Scientist: The target is the phage gp6-like head-tail connector protein from Pediococcus stilesii.

Target sequence: MAVEVQTLKDSLRIDGVDDDKLLQQYLDTAENYIKNAVGEKDIKEFYQLPKVLSIYQTAVYALASAYYNNRSALGSVQAYTVDLTLDSIIAQLRGMYDTFMYQTEGSDEGN

Starting minibinder: LTERQFEQLLINYEITLDFMPANDVPRDVFRNFRRAFLRVRRIFRRQFRRDRRLLRLMRRLFRRFRRR

Folding the sequences together gives this model.
């Protein structure tokens, strides 16, 4: 899997398993947020590119960690602080997504 | 930005930096992220420069950006 609860737990210094389901929910939410911010479609081939995956994992783990650290601030307030932190990273992913889509969908087959 | 929101922003930057070495993030991504943090420093200097706790956080973040 591209992102894992154990990696998140290691970063947060969490030793037990009591919050595993909650942490997985934060990861799922973070993945959806990042993918939706990057492009219209969840293109598996794009996110499998090593450079893209590296940046994506960083953004998702950072966002999920922010959700956990500030659980009472879910929603628009949390999105605002995420935007200020992750803006440059999401912008780079959006640029890479647009280039990927142009290169893969701009085929000159001449129908 | 409130004091608490700004502290959350700094913590988010620190958390994001924690994941960059483990994920082998490209150097240009790191440089752009550092450039974004310079804007946060301007906010600190304008609005929060007298806050000693936030100053400690800012200095810790600067050390991390310089030592990467």
């Amino acid at each position: 899997m591209a992102v894992e609860v154990q990696t998140l737990k290691d970063s947060l210094r969490i030793d037990g398993v009591d919050d595993d389901k909650l942490l997985q929910q934060y990861l799922d939410t973070a993945e959806n947020y990042i993918k939706n911010a990057v492009g219209e479609k969840d293109i598996k081939e794009f996110y499998q590119l090593p450079k893209v995956l590296s940046i994506y994992q960083t953004a998702v783990y950072a966002l999920a960690s922010a959700y956990y650290n500030n659980r009472s601030a879910l929603g628009s307030v949390q999105a605002y602080t995420v935007d200020l932190t992750l803006d440059s990273i999401i912008a780079q992913l959006r640029g890479m997504y647009d280039t990927f889509m142009y290169q893969t969908e701009g085929s000159d087959e001449g129908n | 930005l409130t004091e608490r929101q700004f502290e959350q922003l700094l913590i988010n930057y620190e958390i994001t930096l924690d994941f960059m070495p483990a994920n082998d993030v490209p150097r240009d991504v790191f440089r752009n992220f550092r450039r974004a943090f310079l804007r946060v420093r301007r906010i600190f200097r304008r609005q929060f420069r007298r806050d000693r706790r936030l100053l400690r956080l800012m200095r810790r973040l600067f050390r991390r950006f310089r030592r990467r």

Colleague: All structures and changes in binding here come from computational predictions, not laboratory measurements.

Scientist: The first step is Asp28→Glu in the binder's helix 2, where the aspartate grazes target Lys51 and Gln92. What happens?

Colleague: The replacement is favored by the calculation, so this becomes the template, the best design so far and the base for further replacements. Glu28 only brushes target Gln92, and the contacts don't explain the gain.

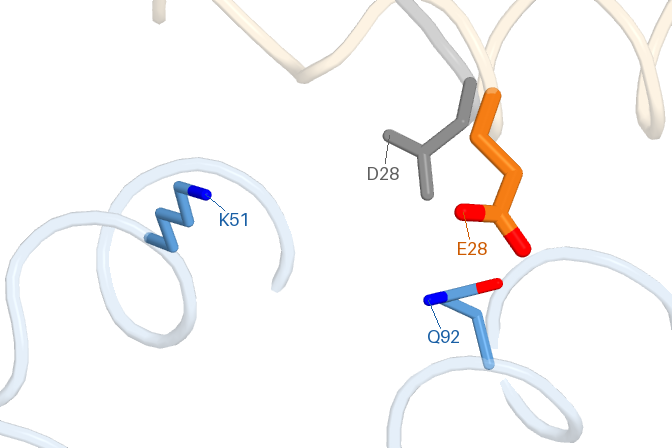
Binder Asp28→Glu near target Lys51 and Gln92, with the old side chain gray, the new one orange and target residues blue. Each close-up shows one of several predicted models, with close polar atoms joined by dashes; the discussion ignores those that don't recur across predictions.

Scientist: What about binder Asp24→Tyr with Asn32→Gln? Asp24, in the loop, skims target Ser54, while Asn32 lightly meets target Ser88 and Gln92.

Colleague: The pair is computed to be about neutral, and the template stays. Both new residues keep the same faint contacts, which suggests that they sit at the interface's margin.

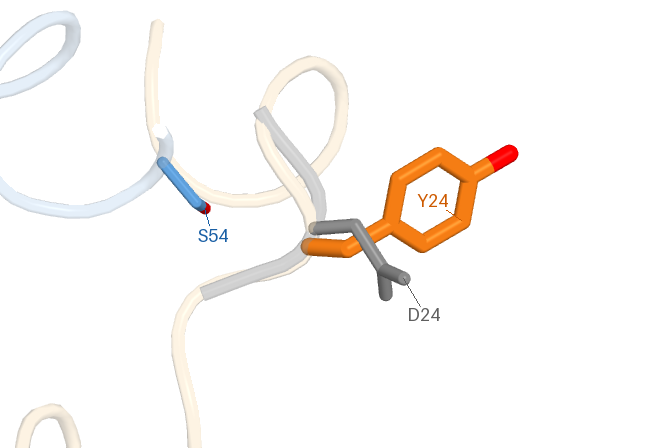
Binder Asp24→Tyr beside target Ser54.

Scientist: Next the binder takes Phe6→Trp, Tyr13→Phe, Phe19→Leu and Arg50→Gly. In helix 1, Tyr13 hydrogen-bonds to the backbone of target Leu84 and rests on Thr85, while Phe19 covers target Ser11, Thr58, Tyr61 and Ala62. The other two have no lasting target contact.

Colleague: This set is favored, and all four enter the template. Phe13 loses the hydrogen bond but keeps target Thr85, Leu19 retains target Tyr61 and Ala62, and Trp6 and Gly50 stay off the interface. Nonpolar packing may be enough at 13 and 19, but no single replacement can be credited.

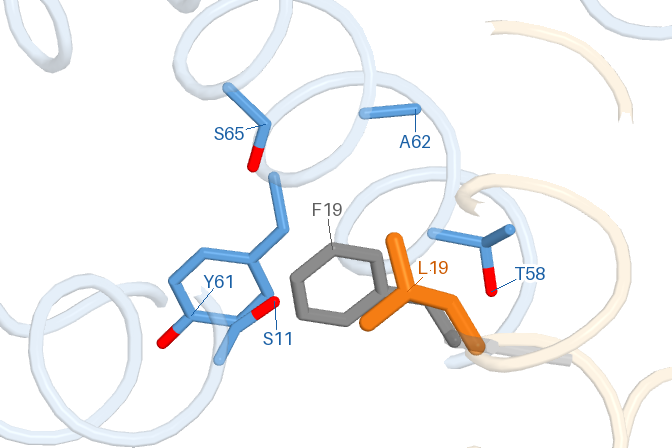
Binder Phe19→Leu among target Ser11, Thr58, Tyr61, Ala62 and Ser65.

Scientist: Binder Asn23, at the end of helix 1, touches target Ser54 and hydrogen-bonds to Thr58. How does Asn23→Phe fare?

Colleague: It is computed to be favorable and is carried forward. The ring lies across target Ser54, Gln57, Thr58 and Tyr61, and binder Asn32 gains a hydrogen bond to target Gln92. Burying a broad aromatic surface probably outweighs the hydrogen bond given up.

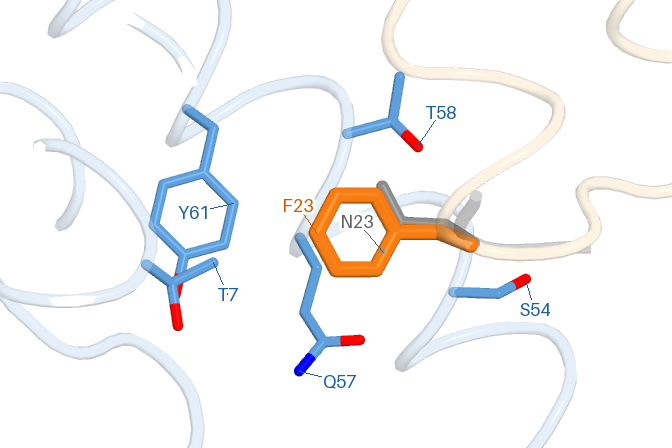
Binder Asn23→Phe with target Ser54, Gln57, Thr58 and Tyr61.

Scientist: And Gln8→Phe with Leu9→Asp? Binder Gln8 sits against target Asn70 and hydrogen-bonds to it, and Leu9 meets target Thr81 and Leu84.

Colleague: The calculation strongly disfavors them, so both are dropped. Phe8 reaches target Ala66, Tyr67, Asn70, Tyr80 and Val82 but cannot make that hydrogen bond, while Asp9 lies against target Leu84 and Thr85. The lost bond, a charge pressed against leucine, or both could cancel the benefit of wider contact.

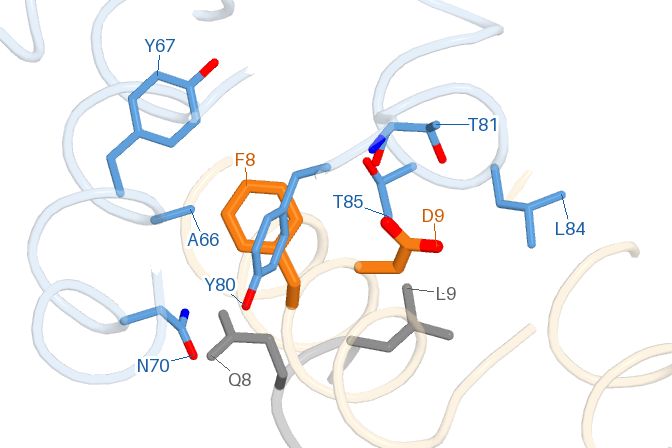
Binder Gln8→Phe and Leu9→Asp near target Ala66, Asn70, Tyr80, Leu84 and Thr85.

Scientist: Binder Gln5 leans on target Val77, and binder Thr16 on target Ala62. What do Gln5→Tyr and Thr16→Val do?

Colleague: They make little computed difference, leaving the template as it is. Tyr5 settles on target Tyr80 and Thr81, while binder Leu1 loses its contact with that tyrosine. Val16 only skims target Thr58, Ala62, Thr85, Leu86 and Ile89. Gains and losses may balance.

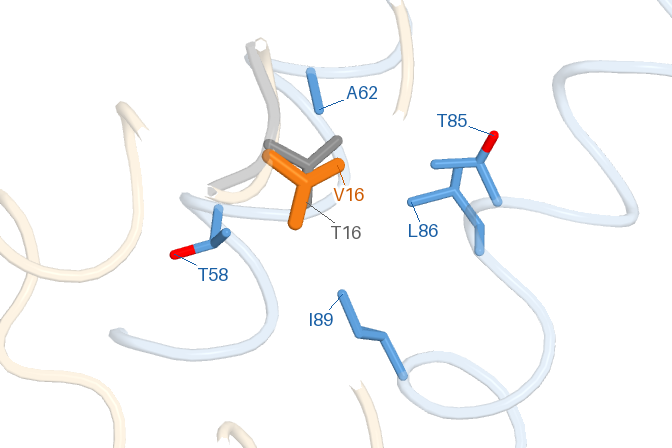
Binder Thr16→Val amid target Thr58, Ala62, Thr85, Leu86 and Ile89.

Scientist: Now take Leu19→Lys and Asn32→Arg. Binder Leu19 rests on target Tyr61 and Ala62, and Asn32 has its hydrogen bond to target Gln92.

Colleague: This step is computed to be very unfavorable and is discarded. The binder can no longer be placed reliably, so its new contacts are unknown. A charge on that nonpolar patch is a plausible cause, though Arg32 may contribute.

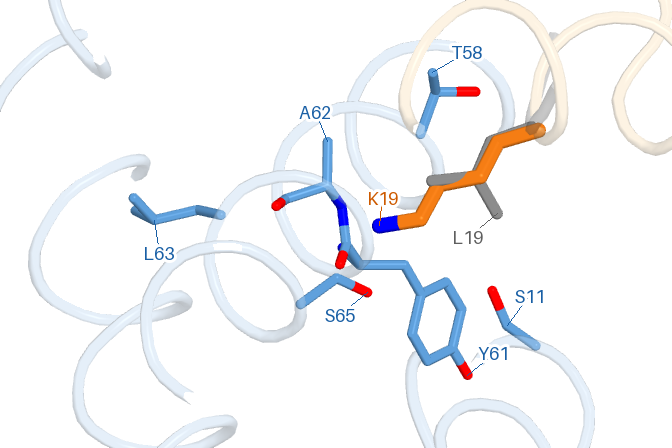
Binder Leu19→Lys, overlaid on the earlier design's pose, near target Tyr61 and Ala62.

Scientist: Suppose Thr16→Val comes with Asn12→Gln. Binder Thr16 contacts target Ala62, and Asn12 contacts target Thr85.

Colleague: That combination is favored and becomes the template. Gln12 hydrogen-bonds to the backbone of target Ala62 and lies against Ala66, Thr81 and Thr85, while Val16 makes only light contacts. Elsewhere, binder Gln5 picks up target Tyr80 and Val40 picks up target Leu84, although some other packing is lost. The longer amide may help by bridging two target helices, but it is not tested apart from Val16.

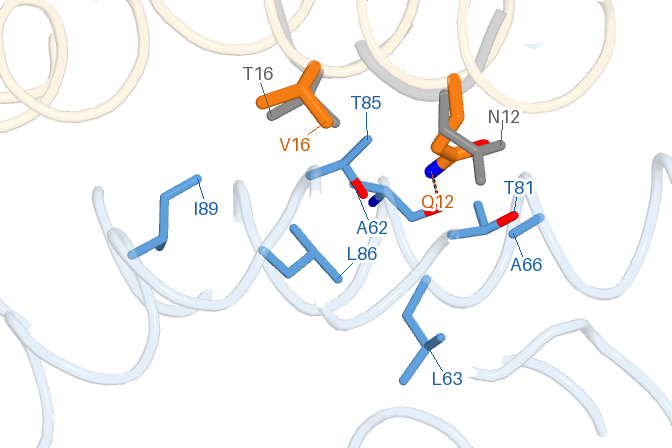
Binder Asn12→Gln and Thr16→Val with target Ala62, Ala66, Thr81, Thr85 and Ile89.

Scientist: What of Phe13→Tyr plus Val25→Ser? Binder Phe13 sits on target Thr85, and Val25, in the loop, brushes target Ser54, Ile55 and Thr58.

Colleague: They are heavily disfavored and not kept. No dependable arrangement of the complex emerges. Earlier templates accommodated Tyr13, so I suspect the loss of valine's nonpolar bulk, but the hydroxyl could also matter in its changed surroundings.

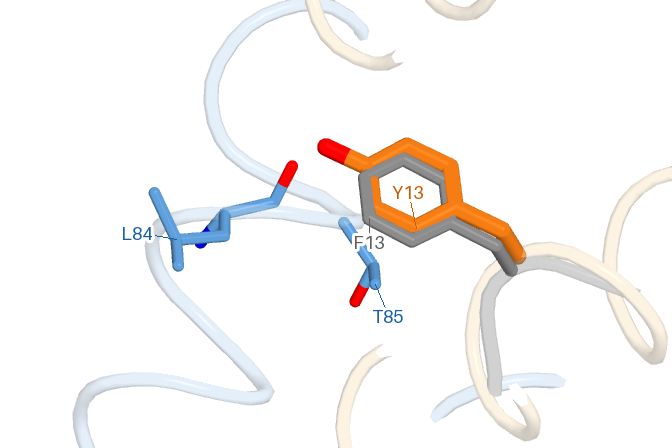
Binder Phe13→Tyr, superimposed on the earlier design's pose, beside target Leu84 and Thr85.

Scientist: Another step combines binder Phe13→Glu, Phe23→Tyr, Phe33→Tyr and Ala36→Asn. Phe13 and Phe33 both meet target Thr85, Phe23 lies on target Ser54, Gln57 and Tyr61, and Ala36 grazes target Leu84.

Colleague: The result is computed to be highly unfavorable, and the template holds. The binder's position becomes uncertain. Every replacement adds polarity to a nonpolar face, probably making it costlier to bury, though the blame can't be divided.

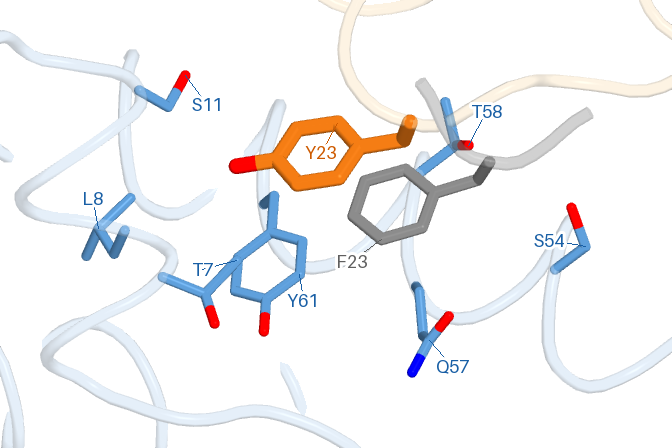
Binder Phe23→Tyr near target Ser54, Gln57, Thr58 and Tyr61.

Scientist: How about Ala36→Asn with Arg41→Gln? Binder Ala36 has that light touch on target Leu84, while Arg41 has no consistent target partner.

Colleague: The pair is disfavored by the calculation and left behind. Asn36 hydrogen-bonds to the backbone of target Leu84, Gln41 stays out of contact, and binder Gln8 loses its hydrogen bond to target Asn70. This step alone can't tell us which replacement is responsible.

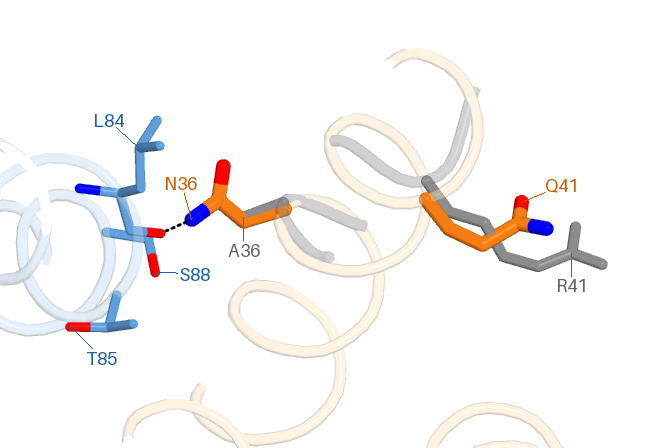
Binder Ala36→Asn and Arg41→Gln with target Leu84, Thr85 and Ser88.

Scientist: And binder Ala36→Asn by itself, at the same spot beside target Leu84?

Colleague: It too is disfavored, so alanine stays. Asn36 again bonds to the backbone of target Leu84, yet this replacement is enough to set the design back. Fitting in a larger side chain and stripping water from its amide may cost more than the bond returns.

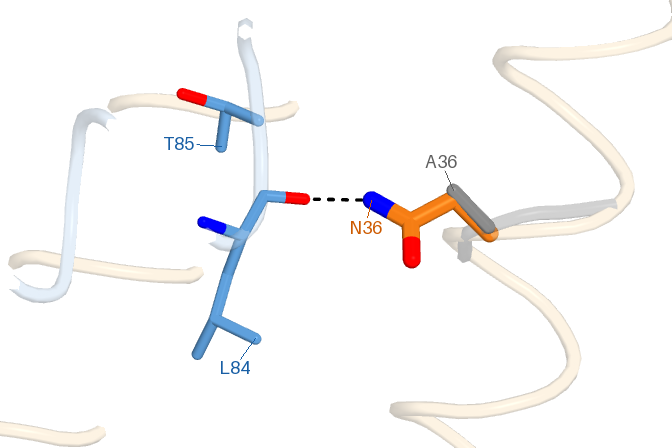
Binder Ala36→Asn next to target Leu84 and Thr85.

Scientist: What follows from Phe23→Thr and Glu28→Thr? Binder Phe23 covers target Ser54, Gln57 and Tyr61, whereas Glu28 just reaches target Gln92.

Colleague: The calculation strongly disfavors the pair, and neither is retained. It finds no trustworthy placement for the binder. Threonine is probably too small to cover the ring's patch, although the change at 28 can't be cleared.

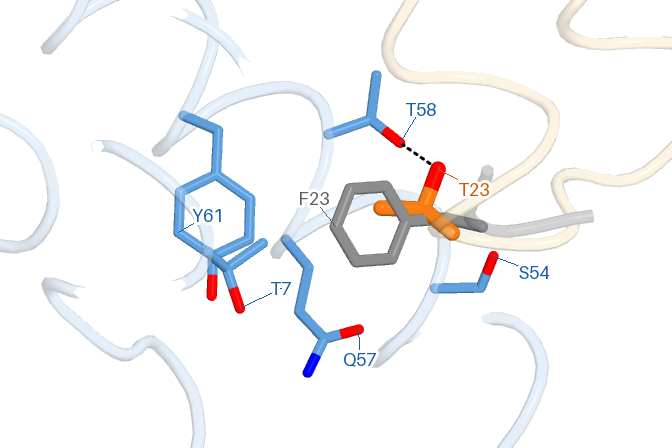
Binder Phe23→Thr facing target Ser54, Gln57, Thr58 and Tyr61.

Scientist: Binder Leu17, in helix 1, makes no persistent contact with the target. What is predicted for Leu17→Val?

Colleague: It is computed to be unfavorable, so leucine remains. Val17 doesn't engage the target either, but binder Val40 loses target Leu84. Valine branches close to the backbone and suits helices less well, so it may disturb the binder's own fold.

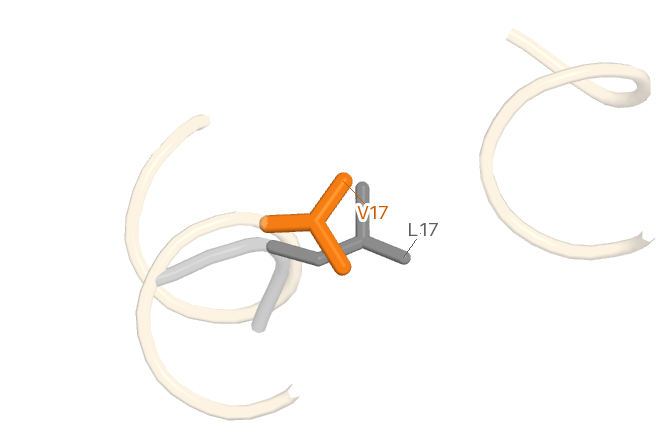
Binder Leu17→Val, with no target residue near enough to draw.

Scientist: Binder Leu38, in helix 2, also lacks a regular target contact. What about Leu38→Arg?

Colleague: The calculation is essentially indifferent, and the template keeps leucine. Arg38 stays off the interface, where a charge is presumably tolerated. Binder Val25 gains packing against target Ser54, with no clear benefit.

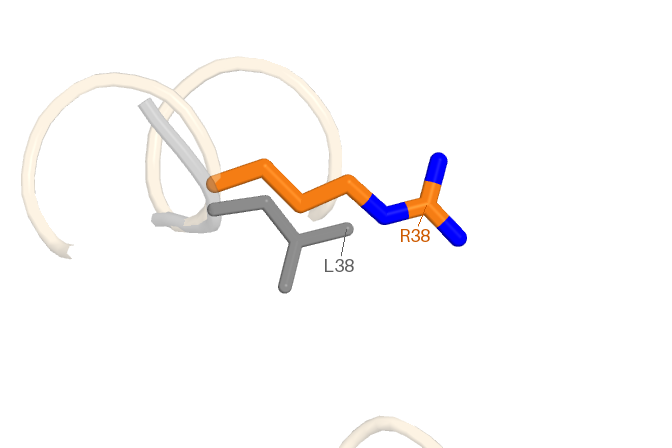
Binder Leu38→Arg, with no target residue within drawing range.

Scientist: Consider Leu9→Arg with Asp24→Asn. Binder Leu9 now rests on target Tyr80 and Leu84, and Asp24 still skims target Ser54.

Colleague: This step is disfavored and set aside. Arg9 forms a salt bridge with target Asp83 and keeps Leu84, while Asn24 stays in faint contact with target Ser54. However, binder Gln5 loses target Tyr80 and Gln12 loses target Thr81. The salt bridge may not repay the disrupted packing, though neither replacement is isolated.

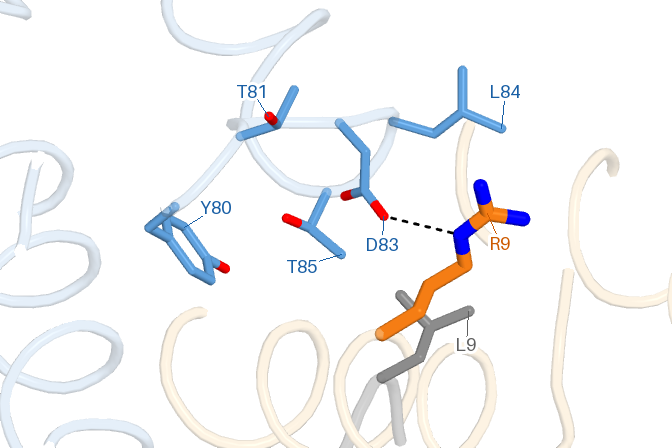
Binder Leu9→Arg among target Tyr80, Thr81, Asp83, Leu84 and Thr85.

Scientist: Next are binder Pro26→Arg, Val29→Thr, Phe33→Leu and Ala36→Leu. Pro26 sits against target Lys51 and Ile55, Val29 against target Ile55 and Gln92, and Phe33 against target Thr85. Ala36 brushes target Leu84.

Colleague: Together they are computed to be very unfavorable, and none is adopted. The prediction doesn't settle on a bound position. Possible causes include losing proline's rigidity, putting a positive charge near target Lys51, weakening the nonpolar cover on target Ile55, and changing side-chain sizes along the binder's helix 2.

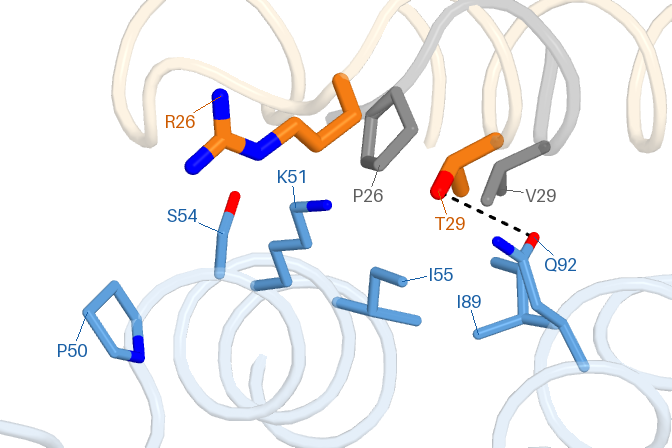
Binder Val29→Thr and Pro26→Arg near target Lys51, Ile55 and Gln92.

Scientist: How do Ala22→Lys and Asp24→Gly fare? Binder Ala22 has no stable target contact, and Asp24 has only its slight one with target Ser54.

Colleague: They are favored by the calculation and join the template. Lys22 just reaches target Thr7, and Gly24 grazes target Ser54, which hardly explains the gain. Glycine might ease the turn out of helix 1, or the added positive charge might suit a target that is acidic overall.

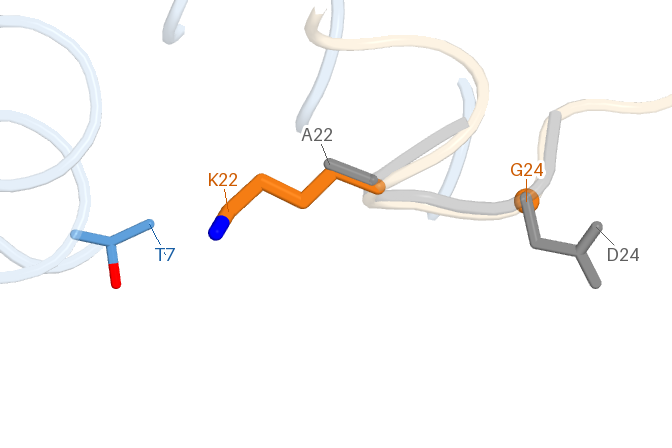
Binder Asp24→Gly and Ala22→Lys with target Thr7.

Scientist: And Phe23→Thr with Glu28→Ile? Binder Phe23 still lies across target Ser54, Gln57 and Tyr61, with Glu28 lightly touching target Gln92.

Colleague: The pair is strongly disfavored, so the template stands. The binder's placement is too uncertain to read contacts from. Both steps containing Thr23 end this way, which points toward the missing ring, but both also remove Glu28.

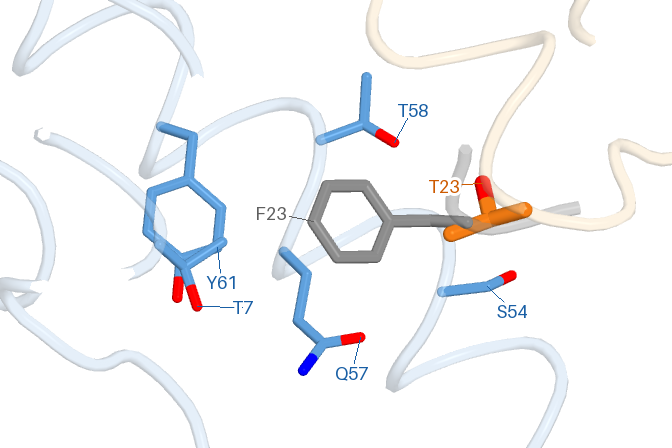
Binder Phe23→Thr, overlaid on the earlier design's pose, near target Ser54, Gln57 and Tyr61.

Scientist: Which design comes out best overall?

Colleague: The one carrying Phe6→Trp, Asn12→Gln, Tyr13→Phe, Thr16→Val, Phe19→Leu, Ala22→Lys, Asn23→Phe, Asp24→Gly, Asp28→Glu and Arg50→Gly. It is strongly favored over the starting binder, and its interface is predicted with confidence.

Its sequence: LTERQWEQLLIQFEIVLDLMPKFGVPREVFRNFRRAFLRVRRIFRRQFRGDRRLLRLMRRLFRRFRRR

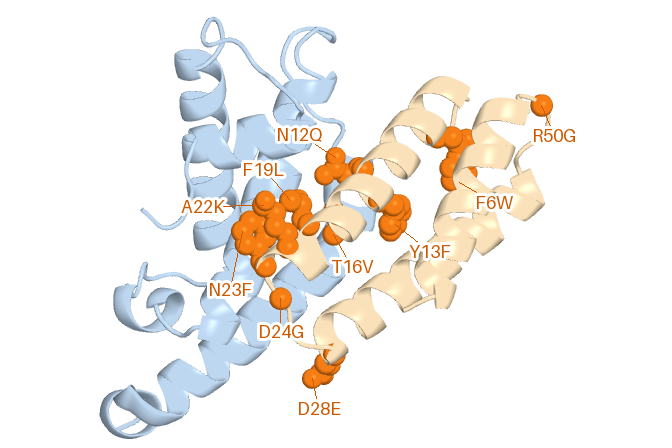
The whole final complex, with the target pale blue, the binder pale orange and side chains that differ from the start as orange spheres.

Scientist: So what does this target want from a binder?

Colleague: The predictions favor a largely nonpolar face with a few well-placed amides. The clearest single gain is phenylalanine at binder position 23, against target Ser54, Gln57 and Tyr61. Nearby, binder Leu19 covers target Tyr61 and Ala62, Met20 meets target Ile89, and Pro26 and Val29 flank target Ile55. Binder Phe13 and Phe33 share target Thr85, Leu9 and Val40 share target Leu84, and Leu1 and Gln5 rest on target Tyr80.

The modelled hydrogen bonds come from binder Gln8, reaching target Asn70 and Tyr80, and binder Gln12, reaching the backbone of target Ala62. Binder positions with little or no contact also count: the calculation prefers leucine to valine at 17, glutamate to aspartate at 28, and alanine to asparagine at 36. It also favors Lys22 together with Gly24.

The predictions argue against charges at binder positions 9, 13 and 19, a small polar residue at 23, and added polarity at 25, 26 and 29, although those warnings all come from combined replacements. They also discourage giving up a nonpolar contact around target Leu84 merely to gain a hydrogen bond or salt bridge.